# Minibinder variants against a Bacilli thiol-disulfide oxidoreductase

Target, a thiol-disulfide oxidoreductase from Bacilli: MKIGEQLPNWNTPTIWVNGETKLTDEIRDKLILIHFWSVSCYFCKKAMPELNQYRELYKDNLVIISVHFPRTERDLDIDLIKQTAETYSMTQSIYVDHDFQLAKTFSNEYVPSYYLFDRERKLRYYQAGGTNLKMLNTRINRVINNQQ

Starting design, a 68-residue minibinder: NPPRIRLRAKKGSAIATFPDGTEVEIPAALARALQKGLDENGNFSGPLTEEVEDALRDLMEMVRRARQ

Backbone model:
């Protein structure tokens, strides 16, 4: 996925943890962060406290949708996803992508991955991996303040 | 088989050196977890927990992607 591309529509039914986030008028004035992660991903979990901090800091301007991307057979356990979300205080909606529909649409091959979309649903920042989210935070703040 | 890894301290982190000479900076907590499992030759001698296996998989993927 390239900078400036439109957020894809996804209408495929799936399992959601922490409730579904619908891409409707209710969130049209907010940025969207698509966050790919796995329960078996050590660096995904190490980044969760910082991601949680940004979720709360930007809650008026940002919606985070986490996408569970399985890498092992153990990752298919829905109860493990729920337990991990609780342990790491993930309160955002989690799209369970065990048929890889969303990963294929994004051409996502790596976790953690972060896709930041502006209010017009255009991709403004992409990050694969990393040990911290400082650049992600800078980009979120910049997009919020630029208004377009 | 777990890979041979050499670890050295850095401020707040560690440098992991793989057999091919590739160096990766990792968090100190991960380095401590890996160190507990390494023998004198840099091989894992203890039981591999799921956490260590997950961390090692992620670390090896980081090394693989850095070569590309």
């Amino acid at each position: 996925m390239k900078i400036g591309e439109q957020l894809p529509n996804w209408n495929t039914p799936t399992i959601w943890v922490n409730g579904e986030t619908k891409l409707t008028d209710e969130i049209r004035d907010k940025l969207i962060l698509i966050h790919f992660w796995s329960v078996s991903c050590y660096f995904c979990k190490k980044a969760m406290p910082e991601l949680n901090q940004y979720r709360e800091l930007y809650k008026d301007n940002l919606v985070i949708i986490s996408v569970h991307f399985p890498r092992t057979e153990r990752d298919l356990d829905i109860d493990l996803i729920k337990q991990t979300a609780e342990t790491y205080s993930m309160t955002q909606s989690i799209y369970v992508d065990h048929d890889f529909q969303l990963a294929k649409t994004f051409s996502n091959e790596y976790v953690p991955s972060y896709y930041l979309f502006d209010r017009e649903r255009k991709l403004r920042y992409y990050q694969a991996g990393g040990t911290n989210l400082k650049m992600l935070n800078t980009r979120i703040n910049r997009v919020i303040n630029n208004q377009q | 088989n777990p890979p041979r890894i050499r670890l050295r301290a850095k401020k707040g982190s560690a440098i992991a050196t793989f057999p091919d000479g590739t160096e990766v900076e990792i968090p100190a907590a991960l380095a401590r977890a890996l160190q507990k499992g390494l023998d004198e030759n840099g091989n894992f001698s203890g039981p591999l927990t799921e956490e260590v296996e997950d961390a090692l998989r992620d670390l090896m993927e980081m090394v693989r992607r850095a070569r590309q």

The site on the target includes a helical stretch bearing Tyr42, Phe43, Lys45 and Lys46, just after the loop residues Ser40 and Cys41. Arg71, Thr72 and Arg74 form another part of it, and Glu109, Tyr110, Ala128 and Thr131 also line the surface.

All structures and binding outcomes here are computed, not measured. Each step makes substitutions in the working design, meaning the best binder so far.

## 1. Glu51Val + Met62Tyr

Computed against the starting design, Glu51Val + Met62Tyr is negative for binding. In binder helix 2, an acid becomes a branched hydrophobic residue and a flexible methionine becomes an aromatic. Neither design can be placed reliably on the target, so contacts offer no explanation. The starting design stays.

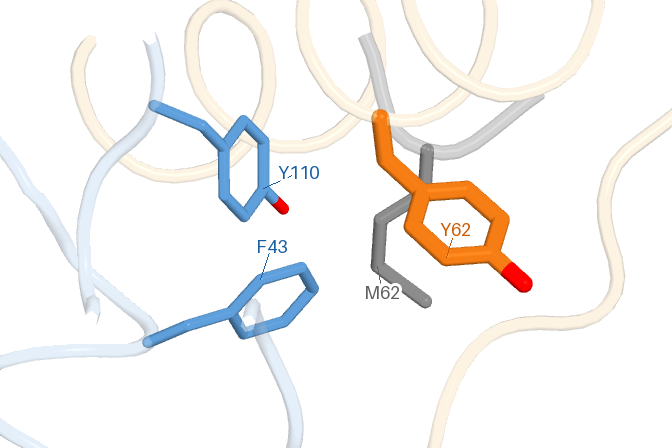
Met62Tyr is shown with the old side chain in gray, the new one in orange, and target Phe43 and Tyr110 in blue. Here and below, any dashes link polar atoms that lie close in one sampled model; the description keeps to bonds found in a majority of the models.

## 2. Glu50Asp + Met60Leu

Once Glu50Asp + Met60Leu is introduced, the predicted interaction weakens. Both helix 2 changes are conservative, shortening an acid and exchanging one hydrophobic side chain for another. The binder's placement remains uncertain, leaving the cause open, and the pair is dropped.

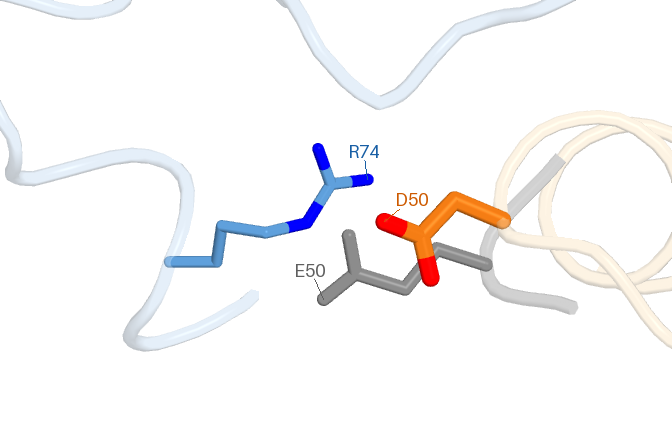
Glu50Asp is shown with target Arg74.

## 3. Asp58His + Arg65Met

Asp58His + Arg65Met makes predicted binding weaker. Helix 2 gives up a negative and a positive charge, but without a dependable model of the complex, neither loss can be blamed. The starting design is kept.

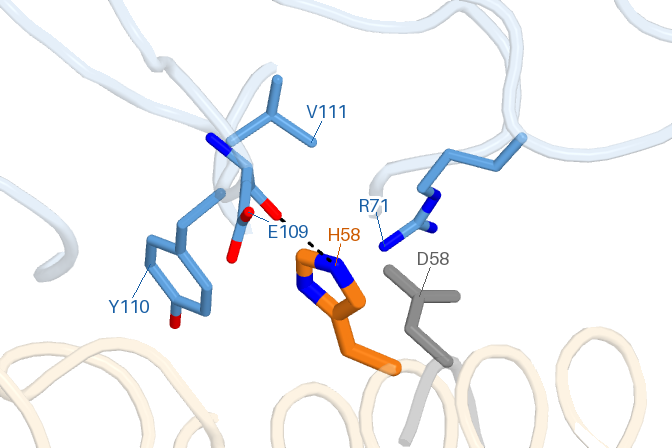
Asp58His is shown with target Arg71, Glu109, Tyr110 and Val111, the old binder overlaid on the new pose.

## 4. Glu61Ala + Arg65Leu

Relative to the working design, Glu61Ala + Arg65Leu makes the modelled interaction stronger. The binder now takes a defined position, with Ala61 and Leu65, a helical turn apart, both against target Tyr110. Nonpolar contact with that ring may help, although this step cannot separate the two substitutions. Both carry forward.

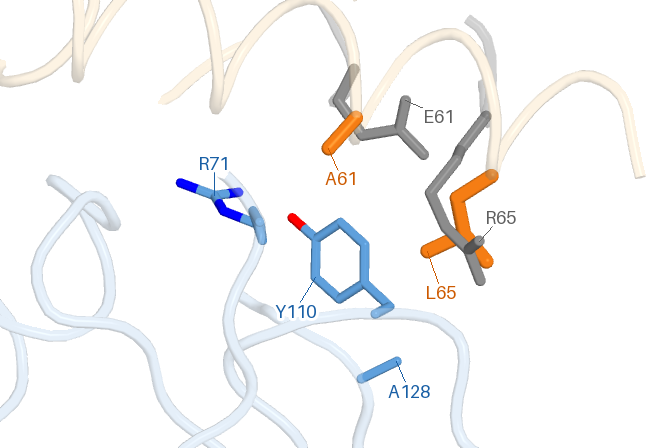
Glu61Ala + Arg65Leu is shown with target Arg71, Tyr110 and Ala128.

## 5. Ala55Ser + Leu65Arg

Computed against the working design, Ala55Ser + Leu65Arg is strongly negative for binding. Beforehand, binder Ala55 grazes target Tyr42 and binder Leu65 rests on target Tyr110. With both positions more polar, no reliable complex emerges. Serine's lower helix propensity could contribute, but neither change is isolated. Both are dropped.

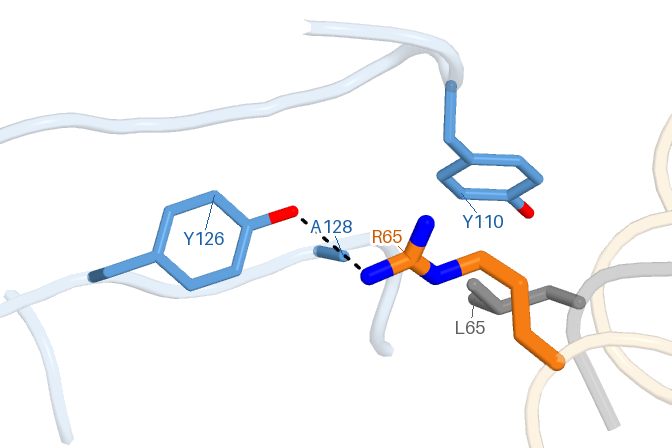
Leu65Arg is shown with target Tyr110, Tyr126 and Ala128.

## 6. Arg57His

Once Arg57His is introduced, the predicted interaction strengthens greatly. Arg57, in binder helix 2, touches target Arg71 and Thr72 and holds its positive charge near target Arg71 and Arg74. The shorter, mostly neutral histidine sits against target Ser40 and Thr72, probably relieving that repulsion.

Elsewhere, binder Ala29 and Leu30 gain contact with target Phe43, and binder Glu50 leaves target Arg74 for a salt bridge with target Lys45. His57 joins the working design.

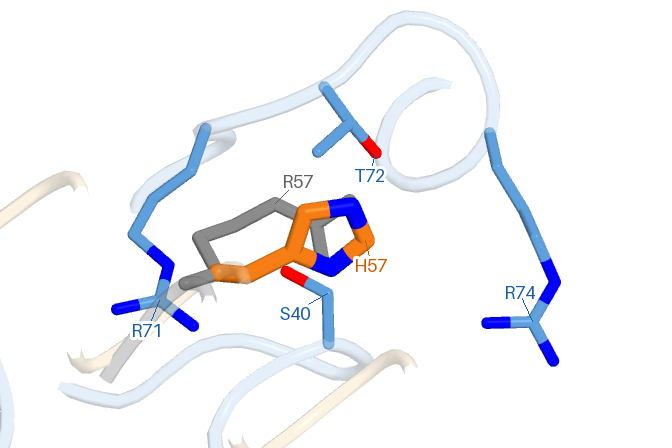
Arg57His is shown with target Ser40, Arg71, Thr72 and Arg74.

## 7. Pro27Tyr

Pro27Tyr makes predicted binding much weaker. Pro27, in binder strand 3, lies against target Phe43, whereas the variant has no well-defined placement. Proline's compact ring suits an aromatic face and restrains the backbone, and the bulkier tyrosine may lose both advantages. Proline stays.

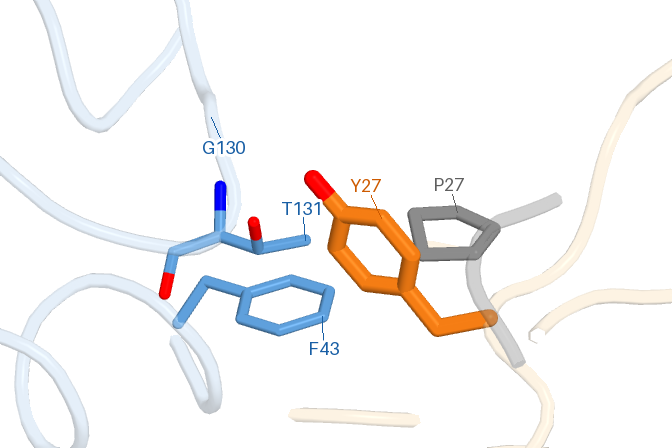
Pro27Tyr is shown with target Phe43, Gly130 and Thr131, the variant overlaid on the earlier pose.

## 8. Leu30Trp + Asp54Arg

Relative to the working design, Leu30Trp + Asp54Arg makes the computed interaction much weaker. Leu30, in binder helix 1, nestles against target Tyr42 and Phe43. Asp54, in binder helix 2, touches target Ser40 and Tyr42 and forms a salt bridge with target Lys45. The variant cannot be positioned reliably, which could reflect crowding by tryptophan, repulsion from the reversed charge, or both. Neither is kept.

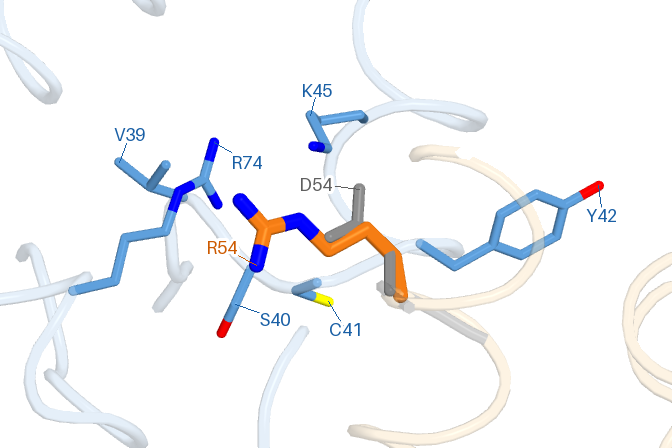
Asp54Arg is shown with target Val39, Ser40, Cys41, Tyr42, Lys45 and Arg74, the variant overlaid on the earlier pose.

## 9. His57Asp

Computed against the working design, His57Asp is strongly negative for binding. The histidine's contacts with target Ser40 and Thr72 give way to an uncertain complex. An acid might seem suited to the nearby target arginines, so the result suggests that shape or helix stability matters here alongside charge. Histidine stays.

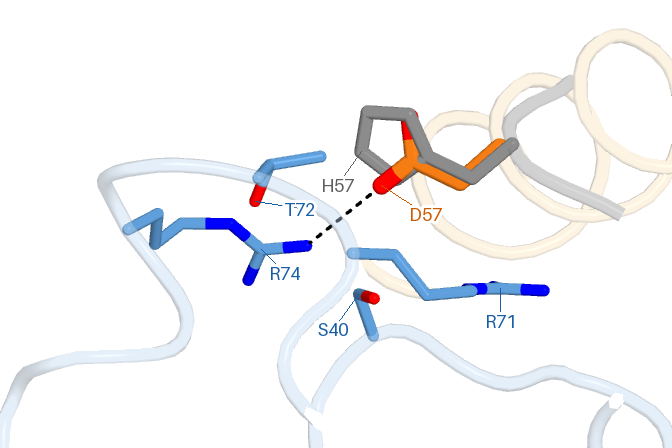
His57Asp is shown with target Ser40, Arg71, Thr72 and Arg74.

## 10. Ala29Glu

Once Ala29Glu is introduced, the modelled interaction strengthens. Ala29, in binder helix 1, touches target Phe43. The longer glutamate reaches target Lys46, lying along it and forming a salt bridge, which plausibly explains the gain. Glu29 carries forward.

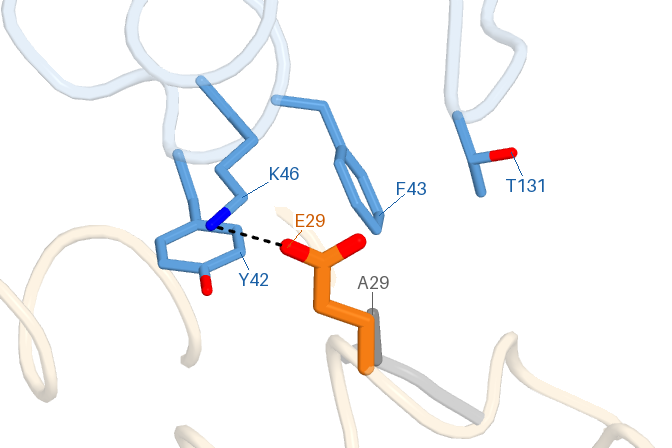
Ala29Glu is shown with target Tyr42, Phe43, Lys46 and Thr131.

## 11. His57Ala + Asp58Glu

His57Ala + Asp58Glu makes predicted binding much weaker. In the working design, His57 touches target Thr72. Binder Asp58 sits against target Cys41 and Tyr42, hydrogen-bonds to the backbone of target Tyr42 and Phe43, and forms a salt bridge with target Arg71.

The variant's placement is unresolved. A longer acid may overshoot those backbone partners, but losing the histidine ring could also matter. The pair is dropped.

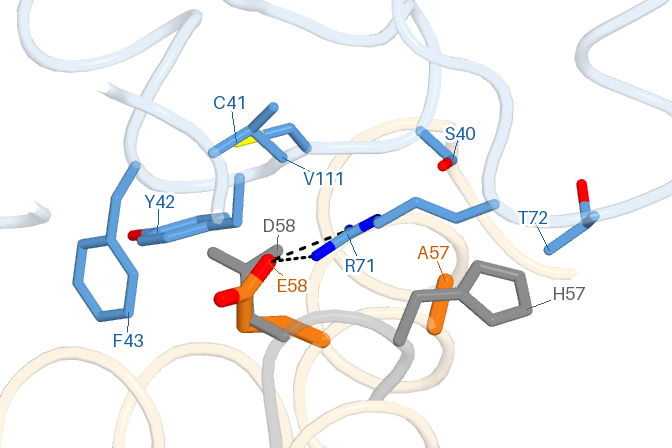
His57Ala + Asp58Glu is shown with target Ser40, Cys41, Tyr42, Phe43, Arg71, Thr72 and Val111.

## 12. Leu65Arg

Relative to the working design, Leu65Arg makes the predicted interaction stronger. Both side chains rest on target Tyr110, and binder Asp54 loses a salt bridge with target Arg74, so the contacts do not readily explain the gain. A cation–π interaction with the tyrosine is one possibility.

Arg65 is kept. Its return hints that Glu61Ala drives the gain in step 4 and Ala55Ser the loss in step 5, although the surrounding sequence has since changed.

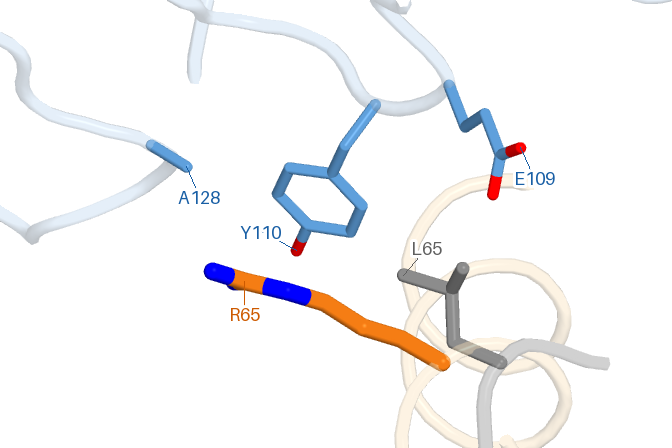
Leu65Arg is shown with target Glu109, Tyr110 and Ala128.

## 13. Asp58Ala

Computed against the working design, Asp58Ala is strongly negative for binding. Alanine cannot make the aspartate's hydrogen bonds or salt bridge, and only brushes target Arg71 and Tyr110.

The binder also shifts. Its Pro27 moves from target Phe43 and Thr131 to target Tyr110 and Ala128, and its Glu29 trades the salt bridge with target Lys46 for a hydrogen bond to target Tyr110. Asp58 thus appears to anchor the binder, and it stays.

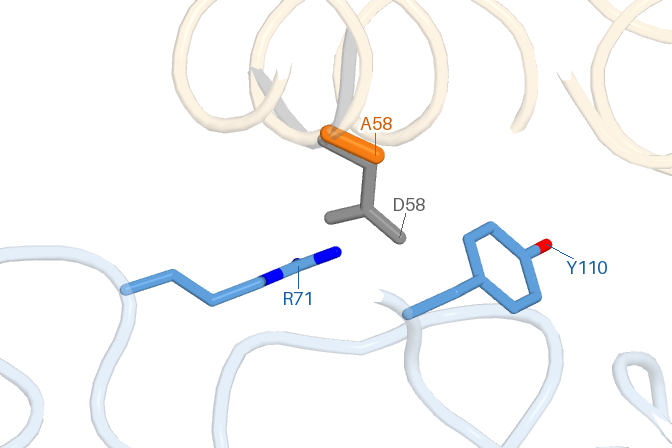
Asp58Ala is shown with target Arg71 and Tyr110, the old binder overlaid on the new pose.

## 14. Ala61Leu

Once Ala61Leu is introduced, the predicted interaction weakens sharply. Binder Ala61 fits against target Tyr110, while the leucine variant has no dependable placement. The same is true of the early designs with glutamate here, suggesting room for only a small side chain. Alanine stays.

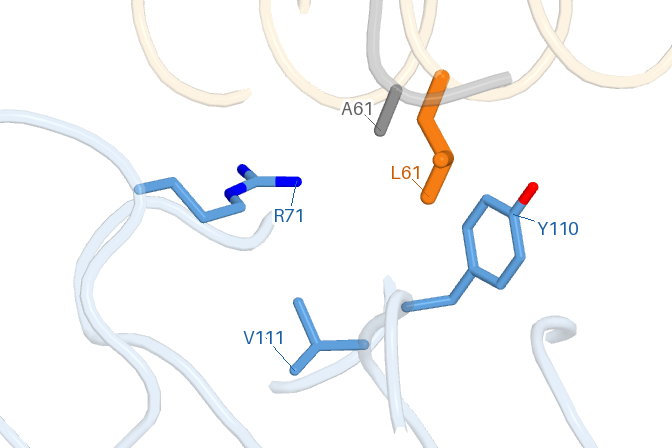
Ala61Leu is shown with target Arg71, Tyr110 and Val111.

## 15. Arg65Phe

Arg65Phe makes modelled binding weaker. Phenylalanine still meets target Tyr110, and binder Asp54 regains its salt bridge with target Arg74, so the contacts leave the loss unexplained. Since leucine also trails arginine, charge or polarity seems useful here. Arginine stays.

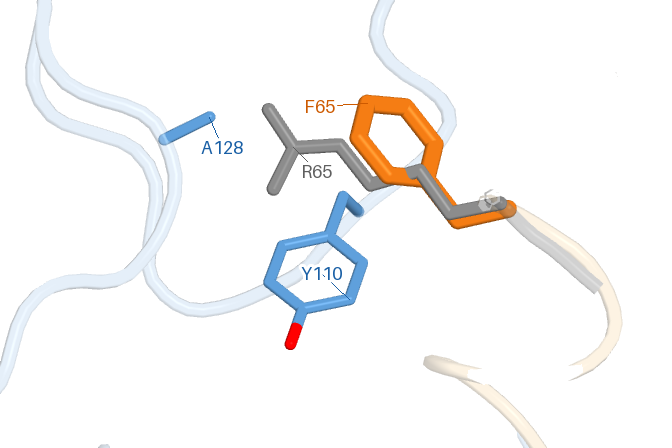
Arg65Phe is shown with target Tyr110 and Ala128.

## 16. Glu50Leu

Relative to the working design, Glu50Leu makes the predicted interaction weaker. Binder Glu50 forms a salt bridge with target Lys45, whereas leucine only skims target Arg74. A hydrogen bond from binder Gln68 to target Glu109 also disappears. These lost polar contacts probably account for the decline, and glutamate stays.

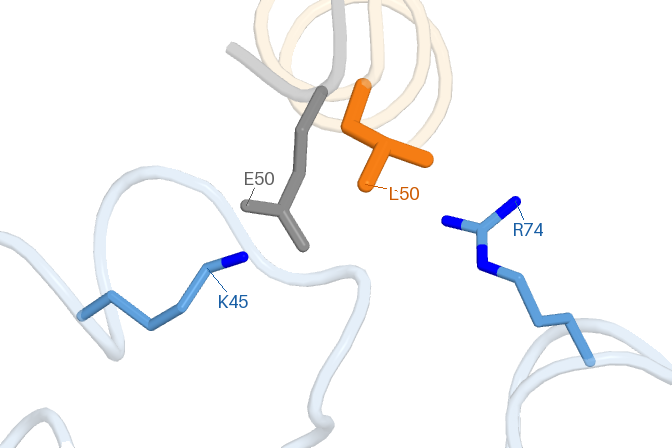
Glu50Leu is shown with target Lys45 and Arg74.

## The final design

The best design overall carries Ala29Glu + Arg57His + Glu61Ala. It has a confidently modelled interface and is predicted to bind far better than the starting design.

Final sequence: NPPRIRLRAKKGSAIATFPDGTEVEIPAELARALQKGLDENGNFSGPLTEEVEDALHDLMAMVRRARQ

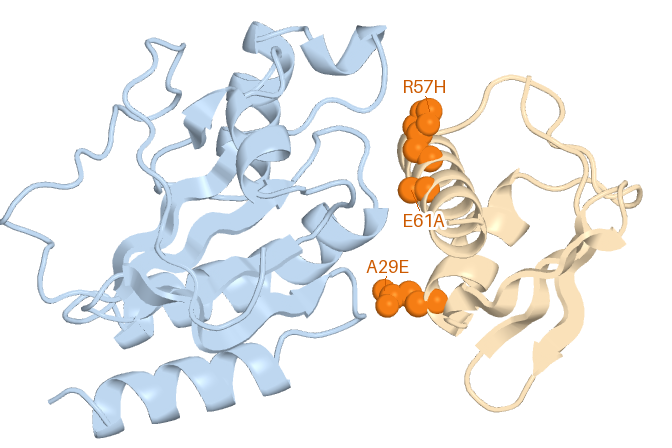
The whole final complex is shown with the target in pale blue, the binder in pale orange, and side chains that differ from the start as orange spheres.

## What this target wants from a binder

The predictions favor binder acids facing the target's basic residues. The clearest case is binder Asp58, which engages both target Arg71 and the backbone of target Tyr42 and Phe43. Binder Glu29 pairs with target Lys46, and binder Glu50 and Asp54 with target Lys45, though Asp54 is never changed alone.

Around target Tyr42 and Phe43, the favored design presents nonpolar Pro27, Leu30 and Ala55, with the evidence for the latter two coming from paired substitutions. Against target Tyr110, the models prefer a small alanine at binder position 61, and arginine over leucine or phenylalanine at 65. Beside target Ser40 and Thr72, they prefer histidine at binder position 57.

The predictions argue against added bulk at binder positions 27 and 61, arginine or aspartate at 57, and removing the acid at 50 or, above all, 58.